The target is a phage gp6-like head-tail connector protein from Bacillaceae: MLTLQSFPELKDSLRIDGSEDDDVLILLLDAAKASLKVAGVPEDKITSDYLPLYKQAIILYLEMDYEYDEKKIPRLERAFNRILLQLKAGVSYE

The starting design is a 71-residue helical minibinder: SREELVSMSEEENERYQVAQGFSAEAARQRVDIAASFVRRRGLSPEAGARQLASLVWNLARPLREAAALRQ

Structure prediction before any mutation:
């Protein structure tokens, strides 16, 4: 189960040092997992082979709001949706 | 819409969260945390409003998407 502590790649990718923003990051992490679950990709169906892709989807989801750059949002959304399709195929296979 | 949220006060953002399905307590918590984060960023008032709206929109995204599936 991914938490802010067990998922250090998230802060690394967002260039975050320290814990000042942990409150908003926890909420966004929960929202990202819930959005993936609604789309058919619950965390408990992610195998070790798909874990890197699941992590990447979460990073993209948070990048849209945490770093917030309106020019990047369409590209980030497309990348997220492409990864979401791959994850959906992966969990359906199992 | 996200653009509509840009012009909303924190109370209006809270009501948006409730309309999407959060409890009043969860909605208040989310808006308070998002607003505090945006204030820490030190943005212009206009840029801060846009980021707050984006946060409020995406924090409610799972509930909004779940409702769309029930159509």
């Amino acid at each position: 189960m991914l938490t802010l502590q067990s998922f250090p790649e998230l802060k690394d990718s967002l260039r975050i040092d320290g814990s000042e923003d942990d409150d908003v990051l926890i909420l966004l992490l929960d929202a990202a997992k819930a959005s993936l679950k609604v789309a058919g990709v619950p965390e408990d169906k992610i195998t070790s082979d798909y874990l890197p892709l699941y992590k990447q989807a979460i990073i993209l989801y948070l990048e849209m709001d945490y770093e917030y750059d309106e020019k990047k949002i369409p590209r980030l959304e497309r990348a997220f949706n492409r990864i979401l399709l791959q994850l959906k195929a992966g969990v359906s296979y199992e | 819409s996200r653009e509509e949220l840009v012009s909303m006060s924190e109370e209006e953002n809270e009501r948006y969260q409730v309309a999407q399905g959060f409890s009043a307590e969860a909605a208040r918590q989310r808006v308070d945390i998002a607003a505090s984060f945006v204030r820490r960023r030190g943005l212009s008032p206009e840029a801060g409003a846009r980021q707050l709206a984006s946060l409020v929109w995406n924090l409610a995204r799972p509930l909004r998407e779940a409702a769309a599936l029930r159509q």

The site on the target is mostly helical. A nonpolar strip (V24, L27, L28, A31, A34, V38) runs from an acidic patch (E20, D21, D23), and beside it lie Y61, D65, Y66, Y68 and E70. The binder meets this surface with helices 3 and 4. All structures and binding effects here are computed, so however plausible, none is a measurement. Each round makes replacements in the best design so far, called the template.

## Round 1: R40H/R61F

In the binder, R40 on helix 3 forms salt bridges with the acidic patch, and R61 on helix 4 rests against target Y61. With histidine and phenylalanine in their places, predicted affinity falls sharply. The variant has no reliable docking arrangement. Losing positive charges beside an acidic site may be the cause, but the replacements cannot be judged separately.

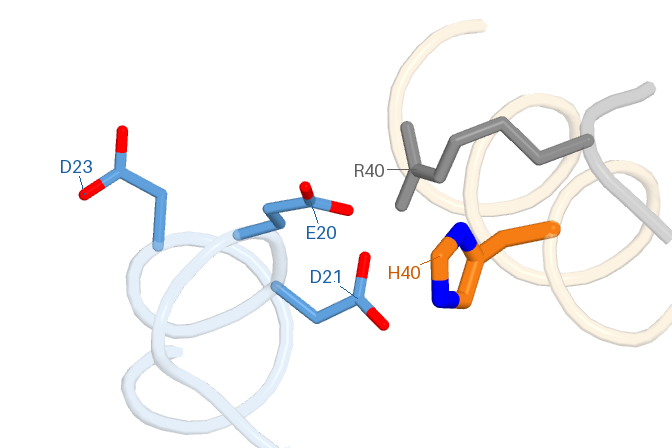
R40H beside target E20, D21 and D23, with the old side chain gray, the new one orange and target residues blue. Here and below, any dashes link polar atoms that lie close in one sampled model; the text counts only contacts that most of the models share.

## Round 2: E14Q/Q51Y

Binder E14 on helix 2 makes no lasting target contact, while Q51 on helix 4 hydrogen-bonds to the backbone of target D65 and Y66 and lies against Y68. The variant is expected to be a stronger binder and becomes the template.

Y51 keeps the Y66 bond and the Y68 contact, and Q14 stays off the interface. Binder R61 gains a salt bridge to target D65, while binder R41 loses its bond to the Y66 backbone. An aromatic ring may suit Y68 better than an amide does, although either replacement could be responsible.

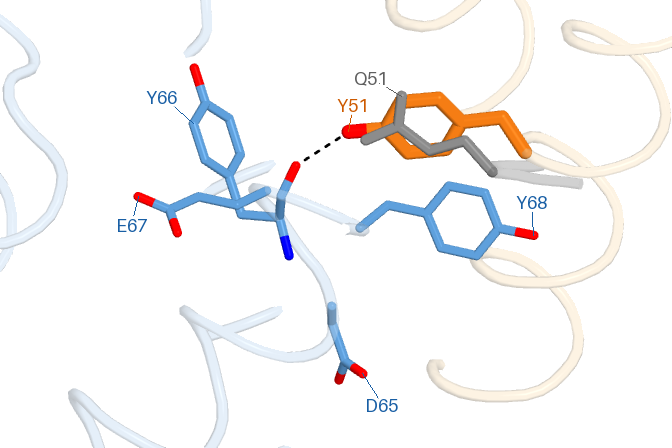
Q51Y with target D65, Y66, E67 and Y68.

## Round 3: R61S/E65R

On helix 4, R61 now touches target Y61 and D65, and E65 hydrogen-bonds to target S35. This pair is predicted to be very damaging. S61 makes no stable contact, R65 only grazes S35, and binder P62 leaves target A31. New backbone hydrogen bonds from binder R41 and Y51 apparently do not compensate. Serine is probably too short to do the arginine's job.

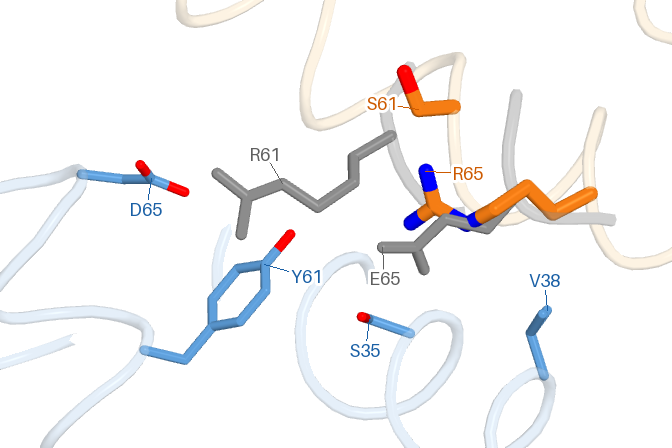
R61S and E65R with target S35, V38, Y61 and D65.

## Round 4: F37Y/R61M

F37 on helix 3 sits among target D21, V24 and Y66, while binder R61 engages target Y61 and D65. Predicted affinity decreases steeply, and no dependable complex emerges. Methionine cannot form the salt bridge, and the added hydroxyl at 37 may be awkward to bury.

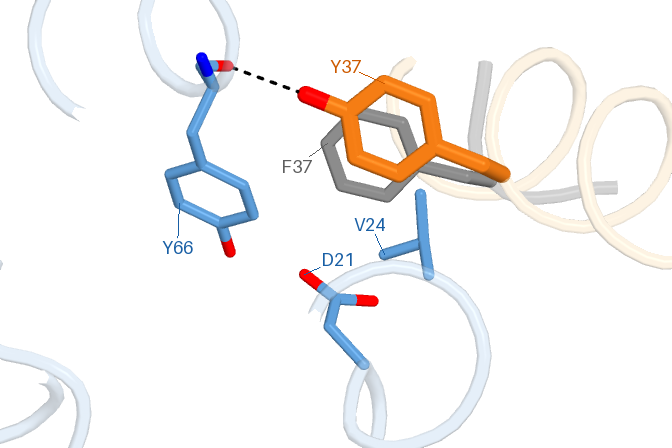
F37Y among target D21, V24 and Y66.

## Round 5: F37I/L69R

The same F37 is replaced along with L69, which touches target V38 from the end of helix 4. The result is expected to be a much weaker binder. Its placement is uncertain, but isoleucine may fill the ring's space poorly, and arginine brings a charge to a nonpolar contact.

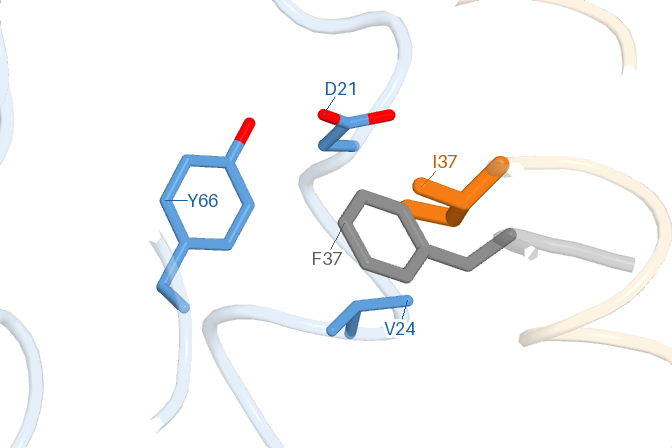
F37I with target D21, V24 and Y66.

## Round 6: A67R

A67 on helix 4 has no persistent contact with the target. Arginine here is predicted to be highly damaging. It makes no stable contact either, yet binder Y51 loses target Y66 and Y68, and binder R40 loses its salt bridge to E20. Binder R41 gains bonds to target D21 and Y66. The effect seems indirect, perhaps a shift in how the helices sit.

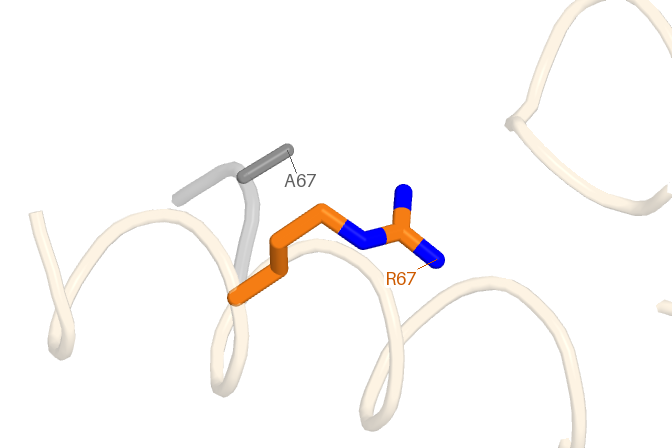
A67R, with the old binder laid onto the new pose and no target residue near enough to draw.

## Round 7: R41V/L55I

R41 on helix 3 only brushes target Y66, and L55 on helix 4 lies against target L28. Predicted affinity falls a long way, leaving no trustworthy contacts to inspect. Valine and isoleucine both branch close to the backbone, which could strain the helices or spoil the fit at L28.

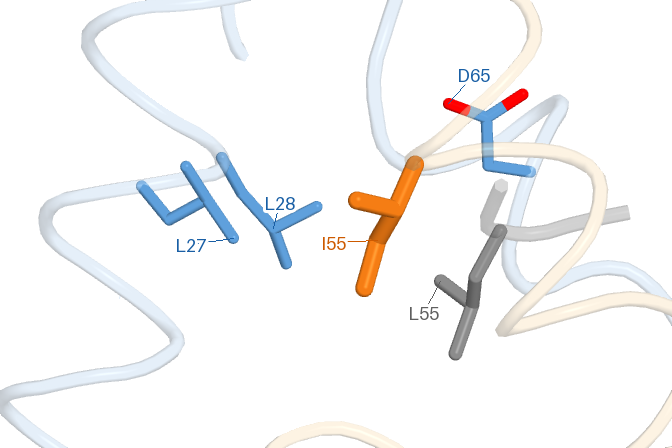
L55I near target L27, L28 and D65.

## Round 8: R30W/F37R

Both positions are on helix 3, where R30 leans on target L27 and F37 meets D21, V24 and Y66. A far weaker binder is expected, and its docking is unresolved. Arginine may be a poor cover for V24 despite the nearby acids, and tryptophan may crowd L27.

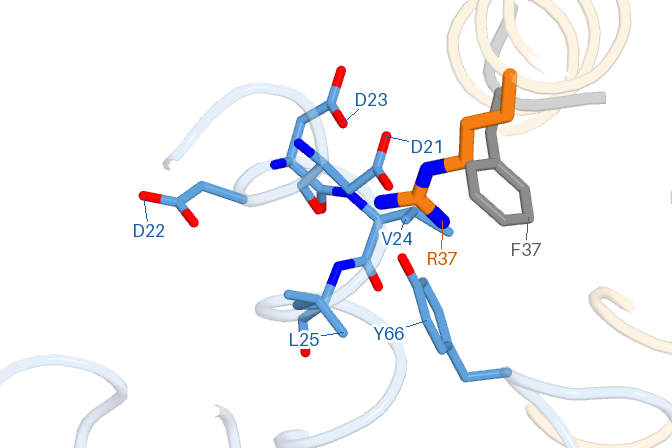
F37R laid onto the template's pose, with target residues including D21, V24 and Y66.

## Round 9: N13L

N13 lies on helix 2 and has no regular partner on the target. With leucine there, predicted affinity rises greatly, and this becomes the template. L13 has no such partner either, so the contacts do not explain the gain. Leucine favors helices more than asparagine does and might steady the binder's fold.

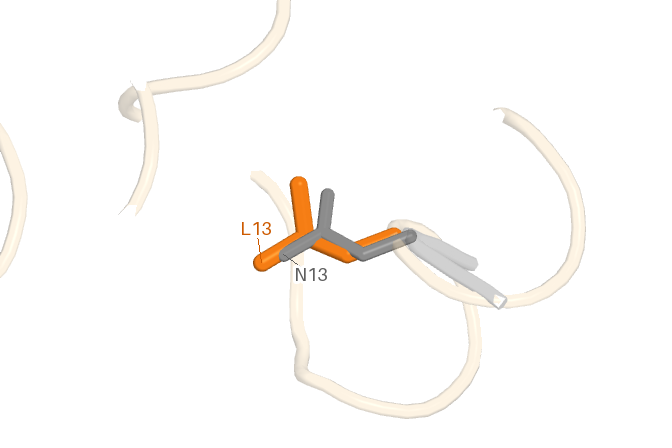
N13L, with no target residue close enough to show.

## Round 10: I33H/R40D

On helix 3, I33 covers target D23, V24 and L27, while R40 pairs with the acidic patch and now also bonds to the E20 backbone. These replacements are predicted to be severely damaging, and the binder cannot be placed with confidence. Aspartate probably repels the patch, and histidine is more polar than the residue it displaces.

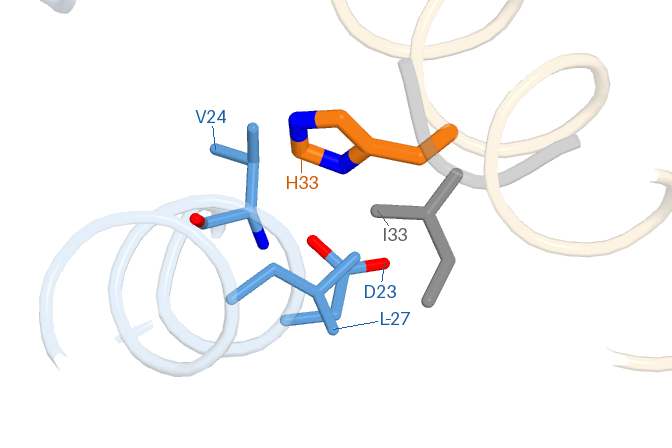
I33H laid onto the template's pose, beside target D23, V24 and L27.

## Round 11: R40N/R50I

Binder R40 holds the acidic patch, and R50 on helix 4 forms a salt bridge with target E70. There is a large decrease in predicted affinity. Neither new residue keeps a target contact, and binder Y51 loses its bond to target Y66, although binder R41 picks up D21. Giving up charge pairing in both places is a likely cost.

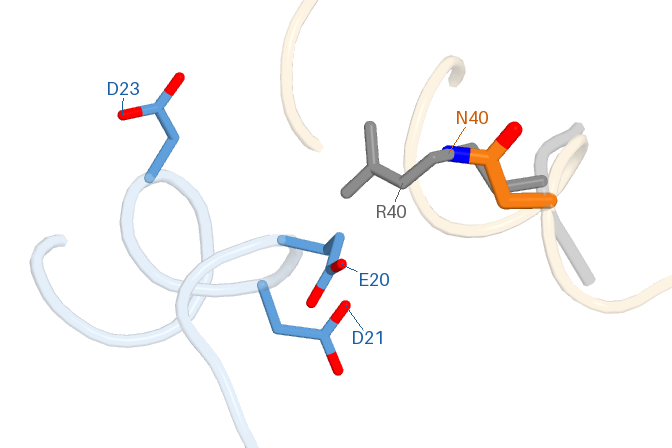
R40N beside target E20, D21 and D23.

## Round 12: I33R/L59Y

Binder I33 contacts target D23, V24 and L27, and L59 on helix 4 nestles against L27 and L28. This variant is expected to be a much weaker binder. No convincing bound arrangement appears, possibly because the nonpolar strip cannot accommodate larger, more polar side chains.

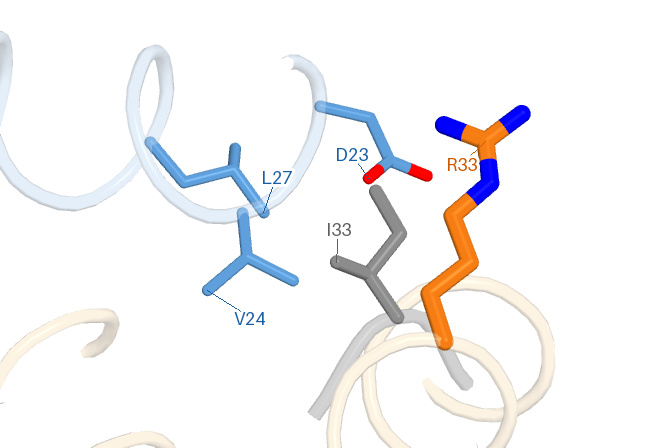
I33R with target D23, V24 and L27.

## Round 13: R50S/L59I

In the template, R50 pairs with target E70 and L59 spans target L27 and L28. Predicted affinity falls. S50 trades the salt bridge for a hydrogen bond to target Y68, I59 reaches only L27, and binder A66 loses target V38. Both the missing charge and looser packing may contribute.

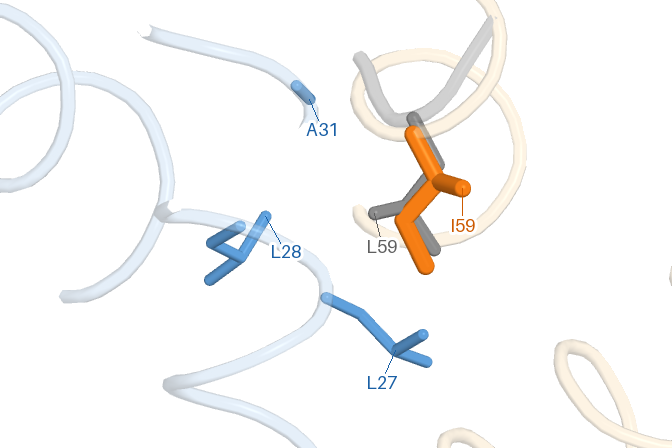
L59I near target L27, L28 and A31.

## Round 14: L55N/E65Y

On helix 4, L55 touches target L28 and E65 bonds to target S35. Replacing both is predicted to be strongly damaging, with no well-defined complex. Asparagine is probably a poor partner for L28, and tyrosine may be too bulky to reproduce the S35 bond.

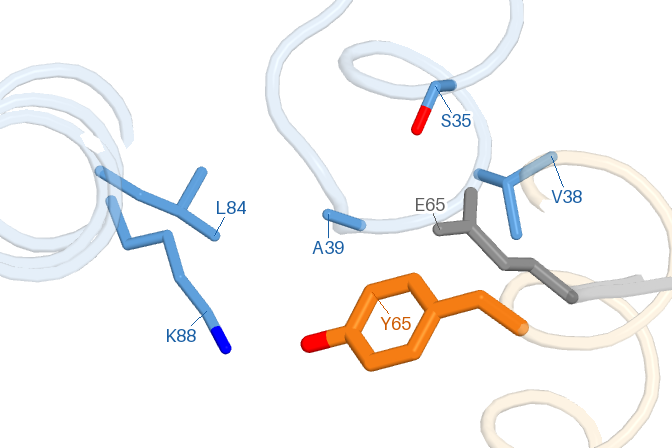
E65Y laid onto the template's pose, with target residues including S35 and V38.

## Round 15: R2M/Q17L

Neither R2 on helix 1 nor Q17 on helix 2 consistently touches the target. The pair is predicted to be advantageous and is carried forward. M2 lightly brushes target Y68, L17 stays off the interface, and binder R61 gains a hydrogen bond to target S35. Better packing within the binder is one possible reason, though neither replacement is tested alone.

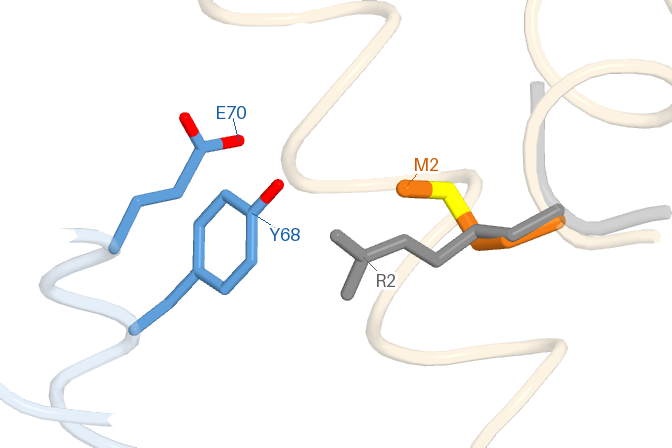
R2M with target Y68 and E70.

## Round 16: F37Y

Binder F37, still set against target D21, V24 and Y66, now changes by itself. Predicted affinity decreases sharply. Y37 keeps the same neighbors, while binder R61 loses its bond to target S35 and binder P62 moves against that serine. These small shifts hardly explain the size of the loss, but burying a hydroxyl may be costly here.

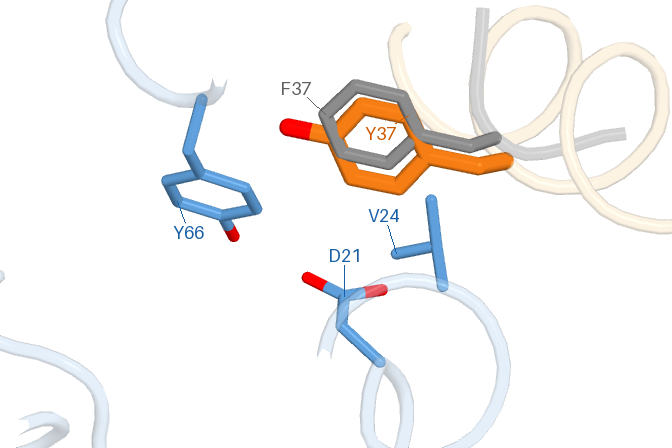
F37Y beside target D21, V24 and Y66.

## Round 17: R40N/Y51R

Binder R40 engages the acidic patch, and Y51 bonds to the backbone of target Y66 and rests on Y68. The combination is predicted to be tolerated, with about the same modelled affinity, so the template stays. N40 loses its contacts, while R51 keeps Y68 and bonds to the backbone of both D65 and Y66. Either R51 offsets the loss, or R40 matters less than its salt bridges suggest.

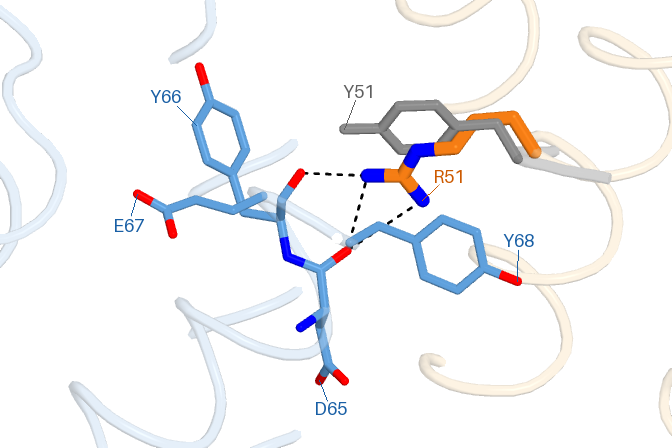
Y51R with target D65, Y66, E67 and Y68.

## The resulting design

The best design carries R2M/N13L/E14Q/Q17L/Q51Y and is expected to be a much stronger binder than the start, with a confidently predicted interface: SMEELVSMSEEELQRYLVAQGFSAEAARQRVDIAASFVRRRGLSPEAGARYLASLVWNLARPLREAAALRQ

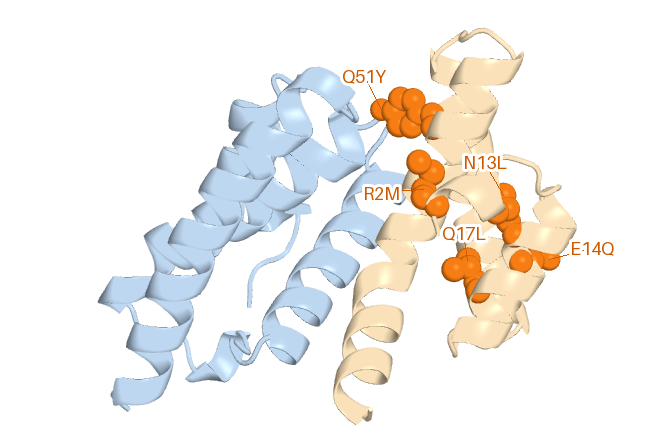
The final complex, with the target pale blue, the binder pale orange and side chains that differ from the start as orange spheres.

The predictions favor nonpolar cover for the target's strip, supplied by binder I33, F37, L55 and L59 and extended by P62, A66 and L69, with R30 also lying against target L27. The clearest preference is for phenylalanine over tyrosine at 37. Evidence for 30, 33, 55, 59 and 69 comes only from paired replacements, and 62 and 66 are untested.

Around that strip, the favored binder keeps R50 for target E70, N58 and R61 for target D65, and E65 for target S35. Position 51 suits a large side chain that can lie against target Y68 and donate a hydrogen bond to the nearby backbone. Binder R40 complements the acidic patch, though asparagine is tolerated there alongside R51. Away from the interface, the predictions strongly favor leucine at 13 and disfavor arginine at 67. They also argue against combinations that put polar or oversized residues on the strip, swap its leucine partners for isoleucine, or remove the arginines at 50 and 61.